Side-chain replacements in a minibinder against an ASCH domain-containing protein

The target was an ASCH domain-containing protein from the Terrabacteria group.

Target sequence: MRFTMEYWPGIADGSVTVAFRRWKRPTVVAGRTYRTGGGRVEVLDVSATNPDRISRRDVSRTGHPSADDIREQLRGEPDWPVYRVEFRYIDEPDPRDVLAHSADLSAADREEIDRRLARFDSVSKYGPWTRETLHLIARYPETRAPDLAAMVGRETRPFKLDVRKLKDLGLTLSFNPGYRLSPRGAAYLEVPYQPGASKPPGPKPAGSEPAGSDRN

Starting binder sequence: MTLKEKAKFTKAFIKFSYDNYNDDIIDEYQEAIEEDEDITDKQIVKSFNVLMKTEQGRKYFKDFLKYLK

Backbone model:
């Protein structure tokens, strides 16, 4: 469920809590958490609705100026159902950041990391890359992504997308510029953890940052 | 500037920031612009206003203006 950047502050401050989507079938499930550009949200309800009967209260909860504006922005085939999605902003630490700072790796944790990295390597058109990238980040902390990518003969965008896969496992932290190994990533590689001289940009204040990474 | 010109300028700013920094907000939005054909010029221009309300967005913009010179 995607939101353009204009809705991100309202998601984060809790003023945007309803969205309407035309989908062939629902793409979100009540009780689950999703990342948006405005932060992490928990979906509370997903129900088919009549878009001609959108209440003024619901309009005010979408960040749209009117029910007509909501209807005009619906996509998909005209015969697809319209869903009302109710959600709330999650004002709790991002589990990815919590995981990143958990350096006590069990044998099961190591096996799971090994399995996930092996899968990333096996499906990559660049061949095995995961351990090389982790060592590159360890050796060149807080170095611009284009400079790191060039060292391994890769273009910036695919390199940044691949590092995000490592970040999703809690193995790296994002800085501006560049990256560092997290405490978890250092433990996995069995190298000393080397904290940065400066912290990544903080997750506060409310409403200004998308879900994920250092905003928490 | 026209809406089209403002959107083109904003896209250039976001792309510059994407290439030179590692910022989740910028990265997610640049990738969305490239992937989502339904993002309008008006929405792109609104994203500039959102970024200028942040200290970090203003720092990137100062660097972008230096790059243009």
């Amino acid at each position: 469920m995607r939101f353009t950047m204009e809705y991100w502050p309202g998601i984060a401050d809790g003023s945007v809590t309803v969205a309407f989507r035309r989908w062939k079938r629902p793409t979100v499930v009540a009780g689950r958490t999703y990342r948006t550009g405005g932060g992490r949200v928990e979906v509370l309800d997903v129900s088919a609705t009549n878009p001609d009967r959108i209440s003024r209260r619901d309009v005010s909860r979408t960040g749209h100026p009117s029910a007509d504006d909501i209807r005009e922005q619906l996509r998909g085939e005209p015969d697809w159902p319209v869903y009302r999605v109710e959600f709330r902003y999650i004002d709790e630490p991002d589990p990815r950041d919590v995981l990143a700072h958990s350096a006590d790796l069990s044998a099961a944790d190591r096996e799971e990391i090994d399995r996930r990295l092996a899968r990333f390597d096996s499906v990559s058109k660049y061949g095995p890359w995961t351990r090389e990238t982790l060592h590159l980040i360890a050796r060149y902390p807080e170095t611009r992504a284009p400079d790191l990518a060039a060292m391994v003969g890769r273009e910036t965008r695919p390199f940044k997308l691949d590092v995000r896969k490592l970040k999703d496992l809690g193995l790296t932290l994002s800085f501006n510029p560049g990256y560092r190994l997290s405490p978890r990533g250092a433990a996995y590689l069995e190298v000393p953890y080397q904290p940065g001289a400066s912290k990544p940009p903080g997750p506060k204040p409310a409403g200004s940052e998308p879900a994920g990474s250092d905003r928490n | 500037m026209t809406l089209k010109e403002k959107a083109k300028f904003t896209k250039a700013f976001i792309k510059f920031s994407y290439d030179n920094y590692n910022d989740d907000i910028i990265d997610e939005y640049q990738e969305a612009i490239e992937e989502d054909e339904d993002i309008t010029d008006k929405q792109i221009v609104k994203s500039f206003n959102v970024l200028m309300k942040t200290e970090q967005g203003r720092k990137y913009f100062k660097d972008f203006l230096k790059y243009l010179k």

All structures and binding outcomes here came from computed predictions of the interface, and none was measured in an experiment.

Step 1 made the replacement I25G in helix 2 of the binder, where Ile25 had rested against the target's Trp8. Predicted affinity increased greatly, and this design became the baseline, the best so far and the one on which further replacements were made. Gly25 hardly reached Trp8, and a salt bridge from binder Lys46 to target Glu6 disappeared. These losses did not explain the gain, although removing a branched side chain may have let the helix settle more comfortably against the target.

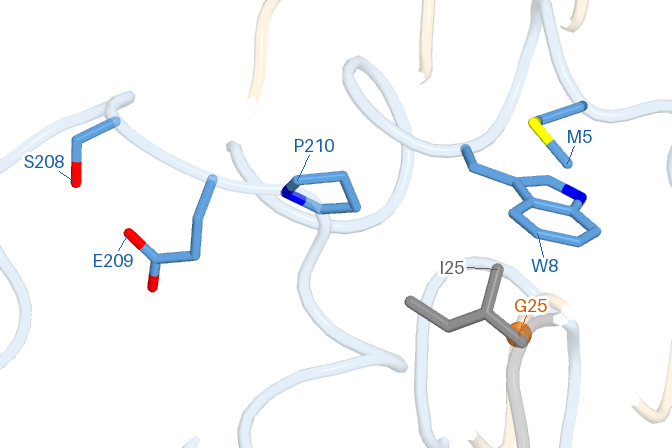
The I25G site near target Met5, Trp8 and Ser208 to Pro210, with the old side chain in gray, the new residue in orange and target residues in blue. The close-ups each come from a single predicted structure, whose polar contacts are dashed; the text follows the consensus of the predictions, so the two can differ.

Step 2 combined Y18E, N22I, D24W and E28H. Tyr18 in helix 1 had lain against target Arg157 and Lys160, and the loop residue Asn22 had hydrogen-bonded to target Asn176, Gly178 and Tyr179. In helix 2, Asp24 had formed salt bridges with target Arg96 and Lys167, while Glu28 had only grazed target Thr36 and Gly37. The set was predicted to weaken binding severely and was discarded. The variant could not be placed reliably on the target. Exchanging well-paired polar groups for hydrophobic ones at positions 22 and 24 was a plausible cause, but no replacement could be blamed individually.

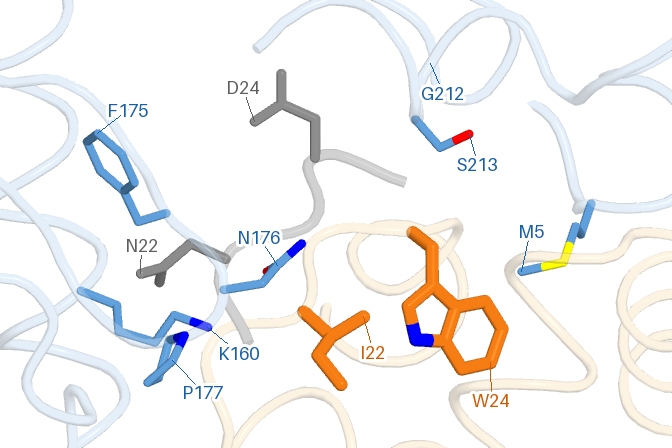
N22I and D24W laid onto the baseline pose, with target residues including Lys160, Phe175, Asn176 and Pro177.

Step 3 tried N20W, Y21L, D24L and D27S. In the binder's first loop, Asn20 had hydrogen-bonded to target Arg144, and Tyr21 had touched target Asn176 while its backbone bonded to target Lys160. Asp24 had paired with target Arg96 and Lys167, and Asp27, also in helix 2, with Lys160. Predicted affinity fell sharply, so the baseline stood. No dependable binding arrangement emerged, perhaps because several basic target side chains had lost their partners at once.

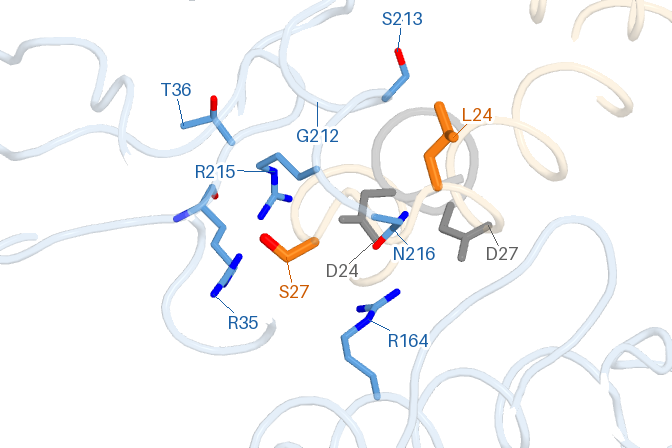
D24L and D27S superimposed on the baseline pose, with target residues including Arg35, Thr36 and Arg164.

Step 4 introduced V50Y in helix 3, where the binder's valine had sat against target Met5 and Pro9. The replacement was predicted to weaken binding and was not kept. Tyr50 still touched both residues and also reached target Glu6, hydrogen-bonding to its backbone, but the binder shifted on the target. The ring was probably too large to fit without disturbing the rest of the interface.

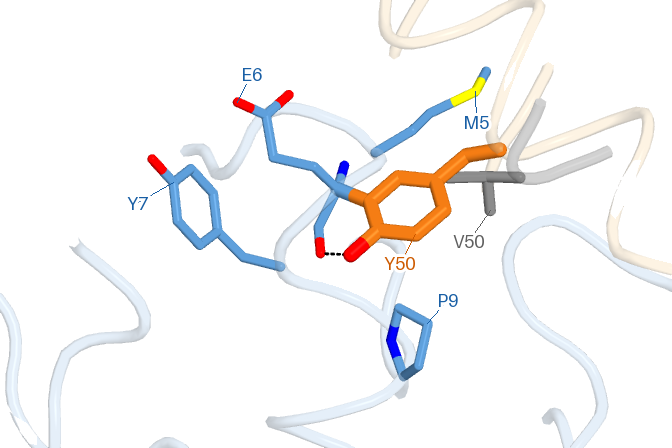
V50Y beside target Met5, Glu6, Tyr7 and Pro9.

Step 5 brought together N20Y, S47M, V50L and T54L. Binder Asn20 had bonded to target Arg144. In helix 3, Ser47 had touched target Met5, and Val50 both Met5 and Pro9, while Thr54 in the following loop had no regular partner. Predicted affinity decreased greatly, and the set was dropped. The modelled placement was too uncertain to read contacts from. Every new side chain was larger, so crowding near Met5 was one possibility and loss of the Arg144 bond another.

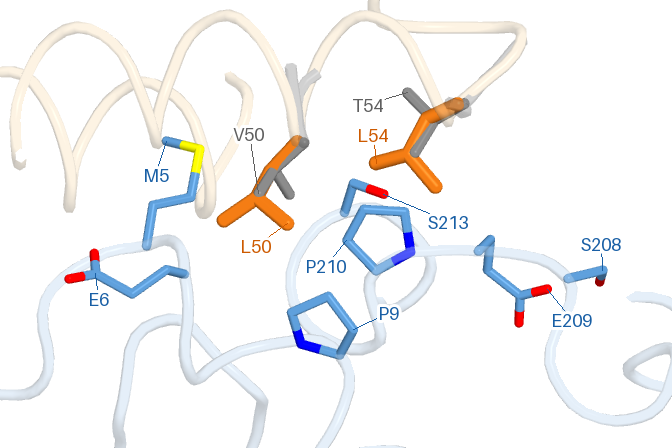
V50L and T54L overlaid on the baseline pose, with target residues including Met5, Glu6 and Pro9.

Step 6 made Y60F in helix 4, where the binder's tyrosine had hydrogen-bonded to target Asn176. This was predicted to strengthen binding, and Y60F joined I25G in the baseline. Phe60 lay against Asn176 without the hydrogen bond. Since only a hydroxyl had been removed, the ring seemed to be the useful part. A polar group gives up water on entering an interface, and its new bond does not always repay that cost.

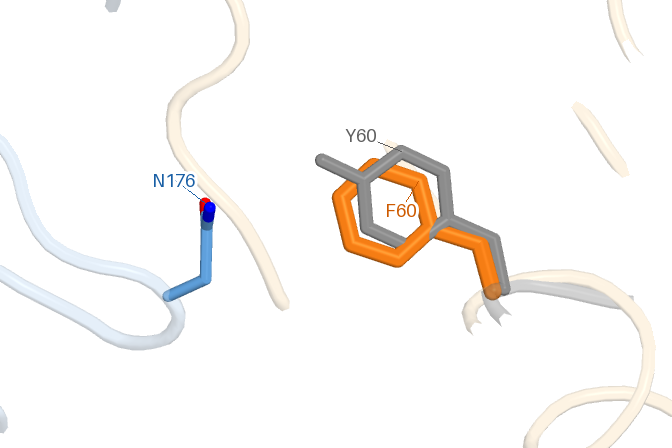
Y60F next to target Asn176.

Step 7 combined D24N, D38I, Q56I and F60L. Binder Asp24 had paired with target Arg96 and Lys167, and Asp38, in the loop after helix 2, with target Arg75. In helix 4, Gln56 had hydrogen-bonded to target Asn176 and Phe60 had leaned on it. Predicted affinity decreased, leaving the baseline unchanged. Asn24 only brushed target Arg35, Ile38 stayed against Arg75 with a backbone hydrogen bond, and neither Ile56 nor Leu60 held a lasting contact. The binder also moved, and its Tyr18 left target Arg157. Both the lost charge pairs and the release of Asn176 may have contributed.

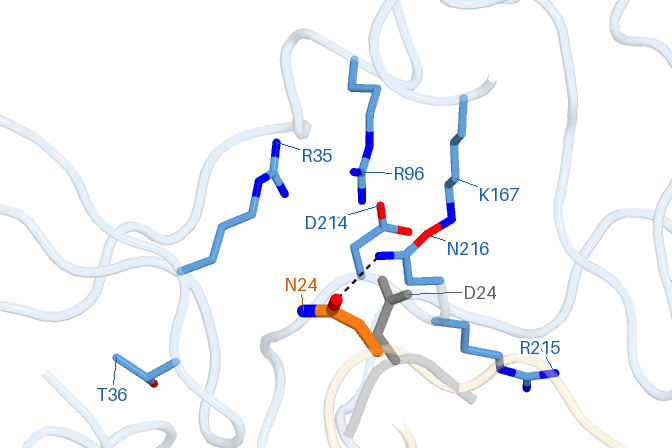
D24N with target residues including Arg35, Arg96 and Lys167.

Step 8 tested E28I, E34M, S47D and K62R. In helix 2, Glu28 had bonded to the backbone of target Gly37, and Glu34 had formed a salt bridge with target Arg157. Ser47 had touched target Met5, and Lys62 in helix 4 had no stable contact. The combination was predicted to weaken binding and was set aside. Ile28 and Met34 kept their neighbours, but through packing alone. Asp47 touched target Thr4 and Met5 and bonded to the backbone of Met5 and Glu6, which put its negative charge near that of Glu6. Binder Gln43 gained a bond to Glu6, while binder Tyr29 and Lys46 lost their packing against Thr4 and Glu6, respectively. Repulsion and the missing salt bridge may have outweighed the added hydrogen bonds.

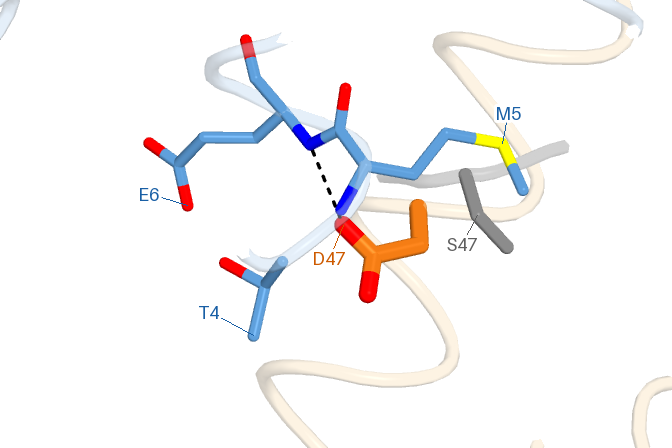
S47D beside target Thr4, Met5 and Glu6.

Step 9 made D23G, E31Y, D36L and F60I. The loop residue Asp23 had only skimmed target Asn176 and the target's C-terminal tail. Glu31 in helix 2 had touched target Arg157 and paired with Arg164, the loop residue Asp36 had paired with target Arg2 and Arg75, and Phe60 had rested on Asn176. A large decrease in predicted affinity followed, and the baseline was retained. Tyr31 lay against target Arg157 and Leu161, and Leu36 against Arg75, while Gly23 and Ile60 had no persistent partners. Binder Glu28 picked up salt bridges to Arg2 and Arg164, but binder Glu55 approached the like-charged target Glu209, and binder Gln43 left target Thr4. Hydrophobic contact may have been a poor substitute for charge pairing, though the causes could not be separated.

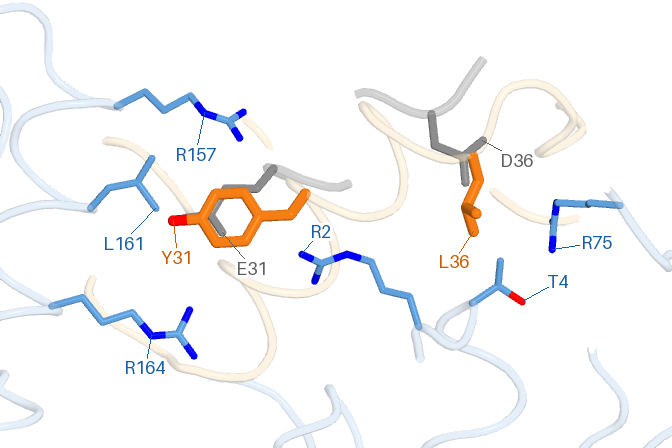
E31Y and D36L with target residues including Arg2, Arg75, Arg157, Leu161 and Arg164.

Step 10 combined E28N, Q43S, D63N and Y67S. Binder Glu28 had bonded to the backbone of target Gly37, and Gln43 in helix 3 had touched target Thr4. Asp63 and Tyr67 in helix 4 had no regular contact with the target. Predicted affinity increased, and all four replacements entered the baseline. In a shifted pose, Asn28 rested against Gly37, Ser43 hydrogen-bonded to target Glu6, and binder Asp38 added a backbone hydrogen bond to target Arg75. Asn63 and Ser67 remained unengaged. The new polar bonds may have helped, but the gain could be assigned only to the whole set.

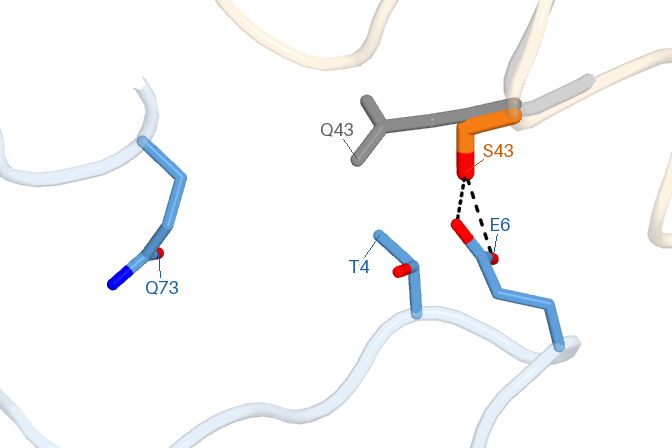
Q43S near target Thr4, Glu6 and Gln73.

Step 11 tried E31S alone. The binder's glutamate had lain against target Arg157 and formed a salt bridge with Arg164. The replacement was predicted to weaken binding and was not carried forward. Ser31 hydrogen-bonded to Arg157, and binder Asp24 took up a salt bridge with Arg164, but binder Asp19, Asn22 and Asn28 lost contacts with target Pro146, Lys160 and Gly37, respectively. A short neutral side chain apparently could not match the reach and charge of glutamate among these arginines.

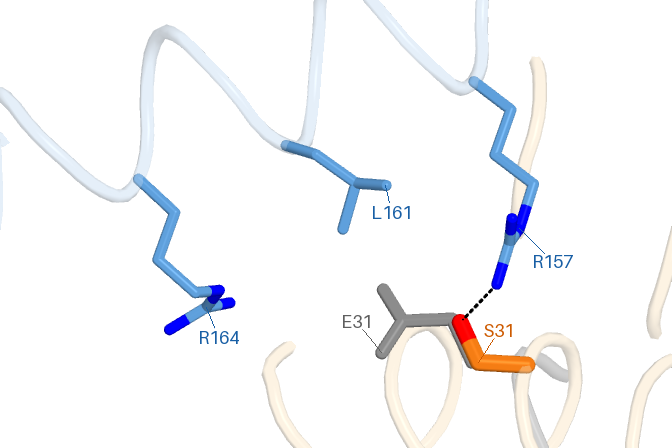
E31S with target Arg157, Leu161 and Arg164.

Step 12 introduced V50S at the binder valine that had sat against target Met5 and Pro9. Predicted affinity dropped steeply, and valine stayed. Ser50 touched Met5 and bonded to the backbone of target Glu6, but no longer reached Pro9. Binder Asn28, Ile39 and Ser43 also lost their contacts with target Gly37, Thr4 and Glu6, respectively. Together with V50Y, this suggested that the site preferred a compact hydrophobic group, since both a larger and a smaller side chain gained a hydrogen bond and still fared worse.

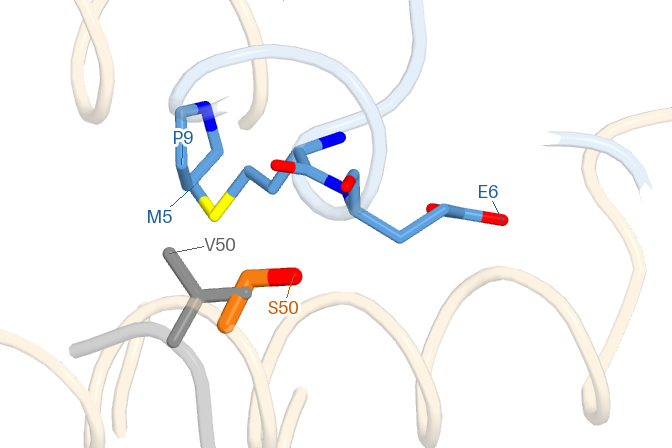
V50S beside target Met5, Glu6 and Pro9.

Step 13 made D36W in the loop after helix 2, where the binder's aspartate had paired with target Arg75. It was predicted to weaken binding greatly and was rejected. No trustworthy pose was obtained, so contacts could not explain the result. The replacement had both removed a charge and added a bulky ring, and this step alone could not tell those effects apart.

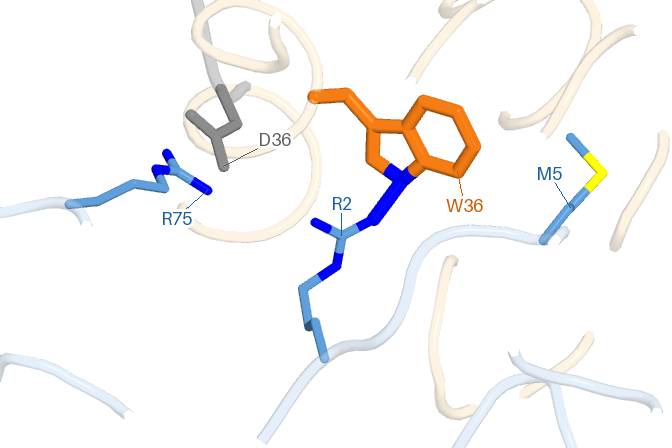
D36W with target Arg2, Met5 and Arg75.

Step 14 brought together Y21W, E34R, I39M and K59E. Binder Tyr21 had contacted target Lys160 and Asn176, Glu34 had paired with target Arg157, and the loop residue Ile39 had touched target Thr4. Lys59 in helix 4 had no lasting partner. Predicted affinity decreased markedly, and the baseline held. Trp21 kept the old contacts and added target Pro177, Met39 stayed on Thr4, and Glu59 remained free. Arg34, however, placed a positive charge against Arg157, which now paired with binder Glu31. As in step 11, binder Asp19, Asn22 and Asn28 lost contacts. The charge reversal was the likeliest cause, although it was not tested alone.

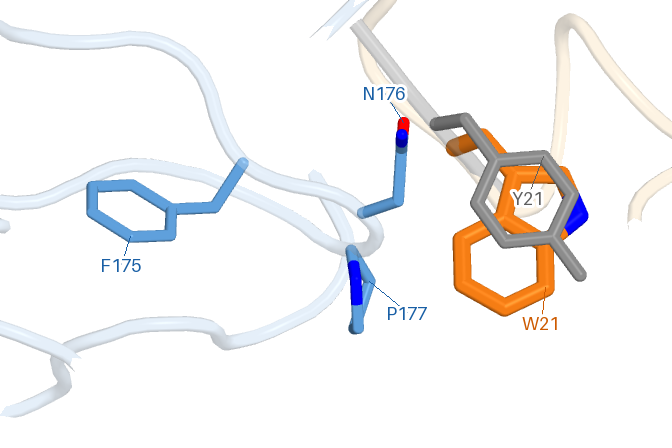
Y21W next to target Phe175, Asn176 and Pro177.

Step 15 tested D24R, E31Q, S47V and E55R. Binder Asp24 had paired with target Arg96 and Lys167, and Glu31 with target Arg164. Ser47 had touched target Met5, while Glu55 in helix 4 had no consistent contact. The set was predicted to weaken binding severely and was discarded. The binder shifted, with Arg24, Arg55 and its unchanged Asp23 meeting the target's tail around Pro205, Ala206 and Asp214. Gln31 touched target Arg157 but had no salt bridge, Val47 scarcely reached Met5, and contacts with target Arg2, Thr4 and Lys160 were lost elsewhere. Making the binder more positive probably suited this basic surface poorly.

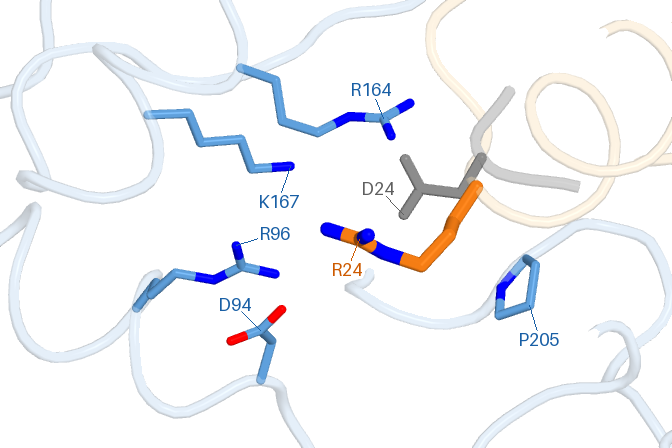
D24R with target Asp94, Arg96, Arg164, Lys167 and Pro205.

Step 16 made D36N at the binder aspartate that had formed a salt bridge with target Arg75. Predicted affinity was essentially unchanged, and the baseline kept Asp36. Asn36 had no regular target contact, and binder Asp19 and Tyr29 lost their packing against target Pro146 and Thr4, respectively. This salt bridge therefore seemed dispensable, perhaps because binder Asp38 also engaged Arg75. By inference, the penalty for D36W had owed more to the large hydrophobic ring than to the missing charge.

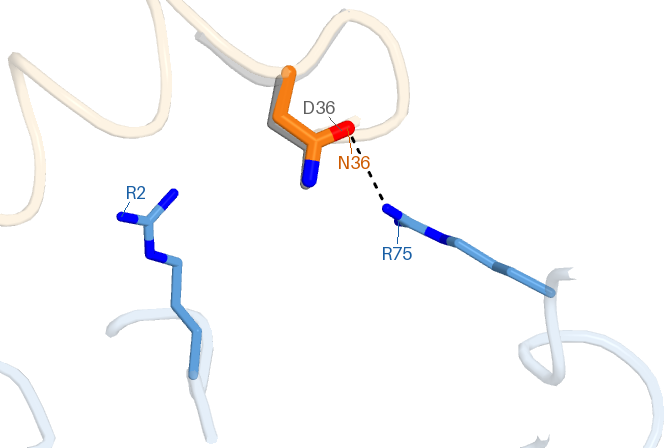
D36N near target Arg2 and Arg75.

The best design overall was the one from step 10, carrying I25G, E28N, Q43S, Y60F, D63N and Y67S. Its predicted affinity was far higher than that of the starting binder, and its interface was modelled with confidence.

Final binder sequence: MTLKEKAKFTKAFIKFSYDNYNDDGIDNYQEAIEEDEDITDKSIVKSFNVLMKTEQGRKFFKNFLKSLK

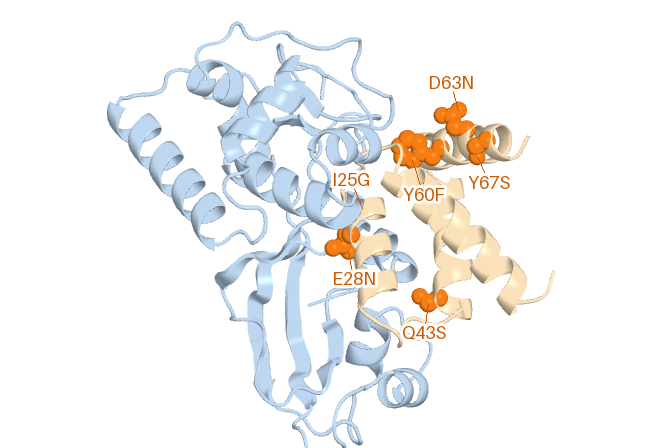
The whole final complex, with the target in pale blue, the binder in pale orange and the side chains that differ from the start as orange spheres.

Overall, the predictions favored a binder that met the target's basic surface with acidic side chains. Binder Asp24 paired with target Arg96 and Lys167, Asp27 with Lys160, Glu31 with Arg164, Glu34 and Glu35 with Arg157, and Asp38 with Arg75. Of these, only Glu31 was tested alone. Binder position 36 accepted either aspartate or asparagine. The favored designs also kept the aromatic Tyr18 and Tyr21 near target Lys160, with the small polar Asn20 bonding to target Arg144 and Asn22 to the target stretch from Phe175 to Tyr179.

Around target Met5, Trp8 and Pro9, the predictions favored a close, largely hydrophobic fit from binder Tyr29, Ser47, Val50 and Leu51, with valine preferred at 50 and glycine preferred over isoleucine at 25. Binder Ser43 offered a hydrogen bond to target Glu6 nearby. At target Asn176, they favored a plain phenyl ring at binder position 60, alongside the polar Gln56. They disfavored tyrosine or serine at 50, serine at 31 and tryptophan at 36. With less certainty, because the replacements came in groups, they also disfavored positive charge at 24 or 34, an acid at 47 beside target Glu6, aliphatic side chains at 60, and hydrophobic groups in place of the binder's polar residues at 20, 22 and 24.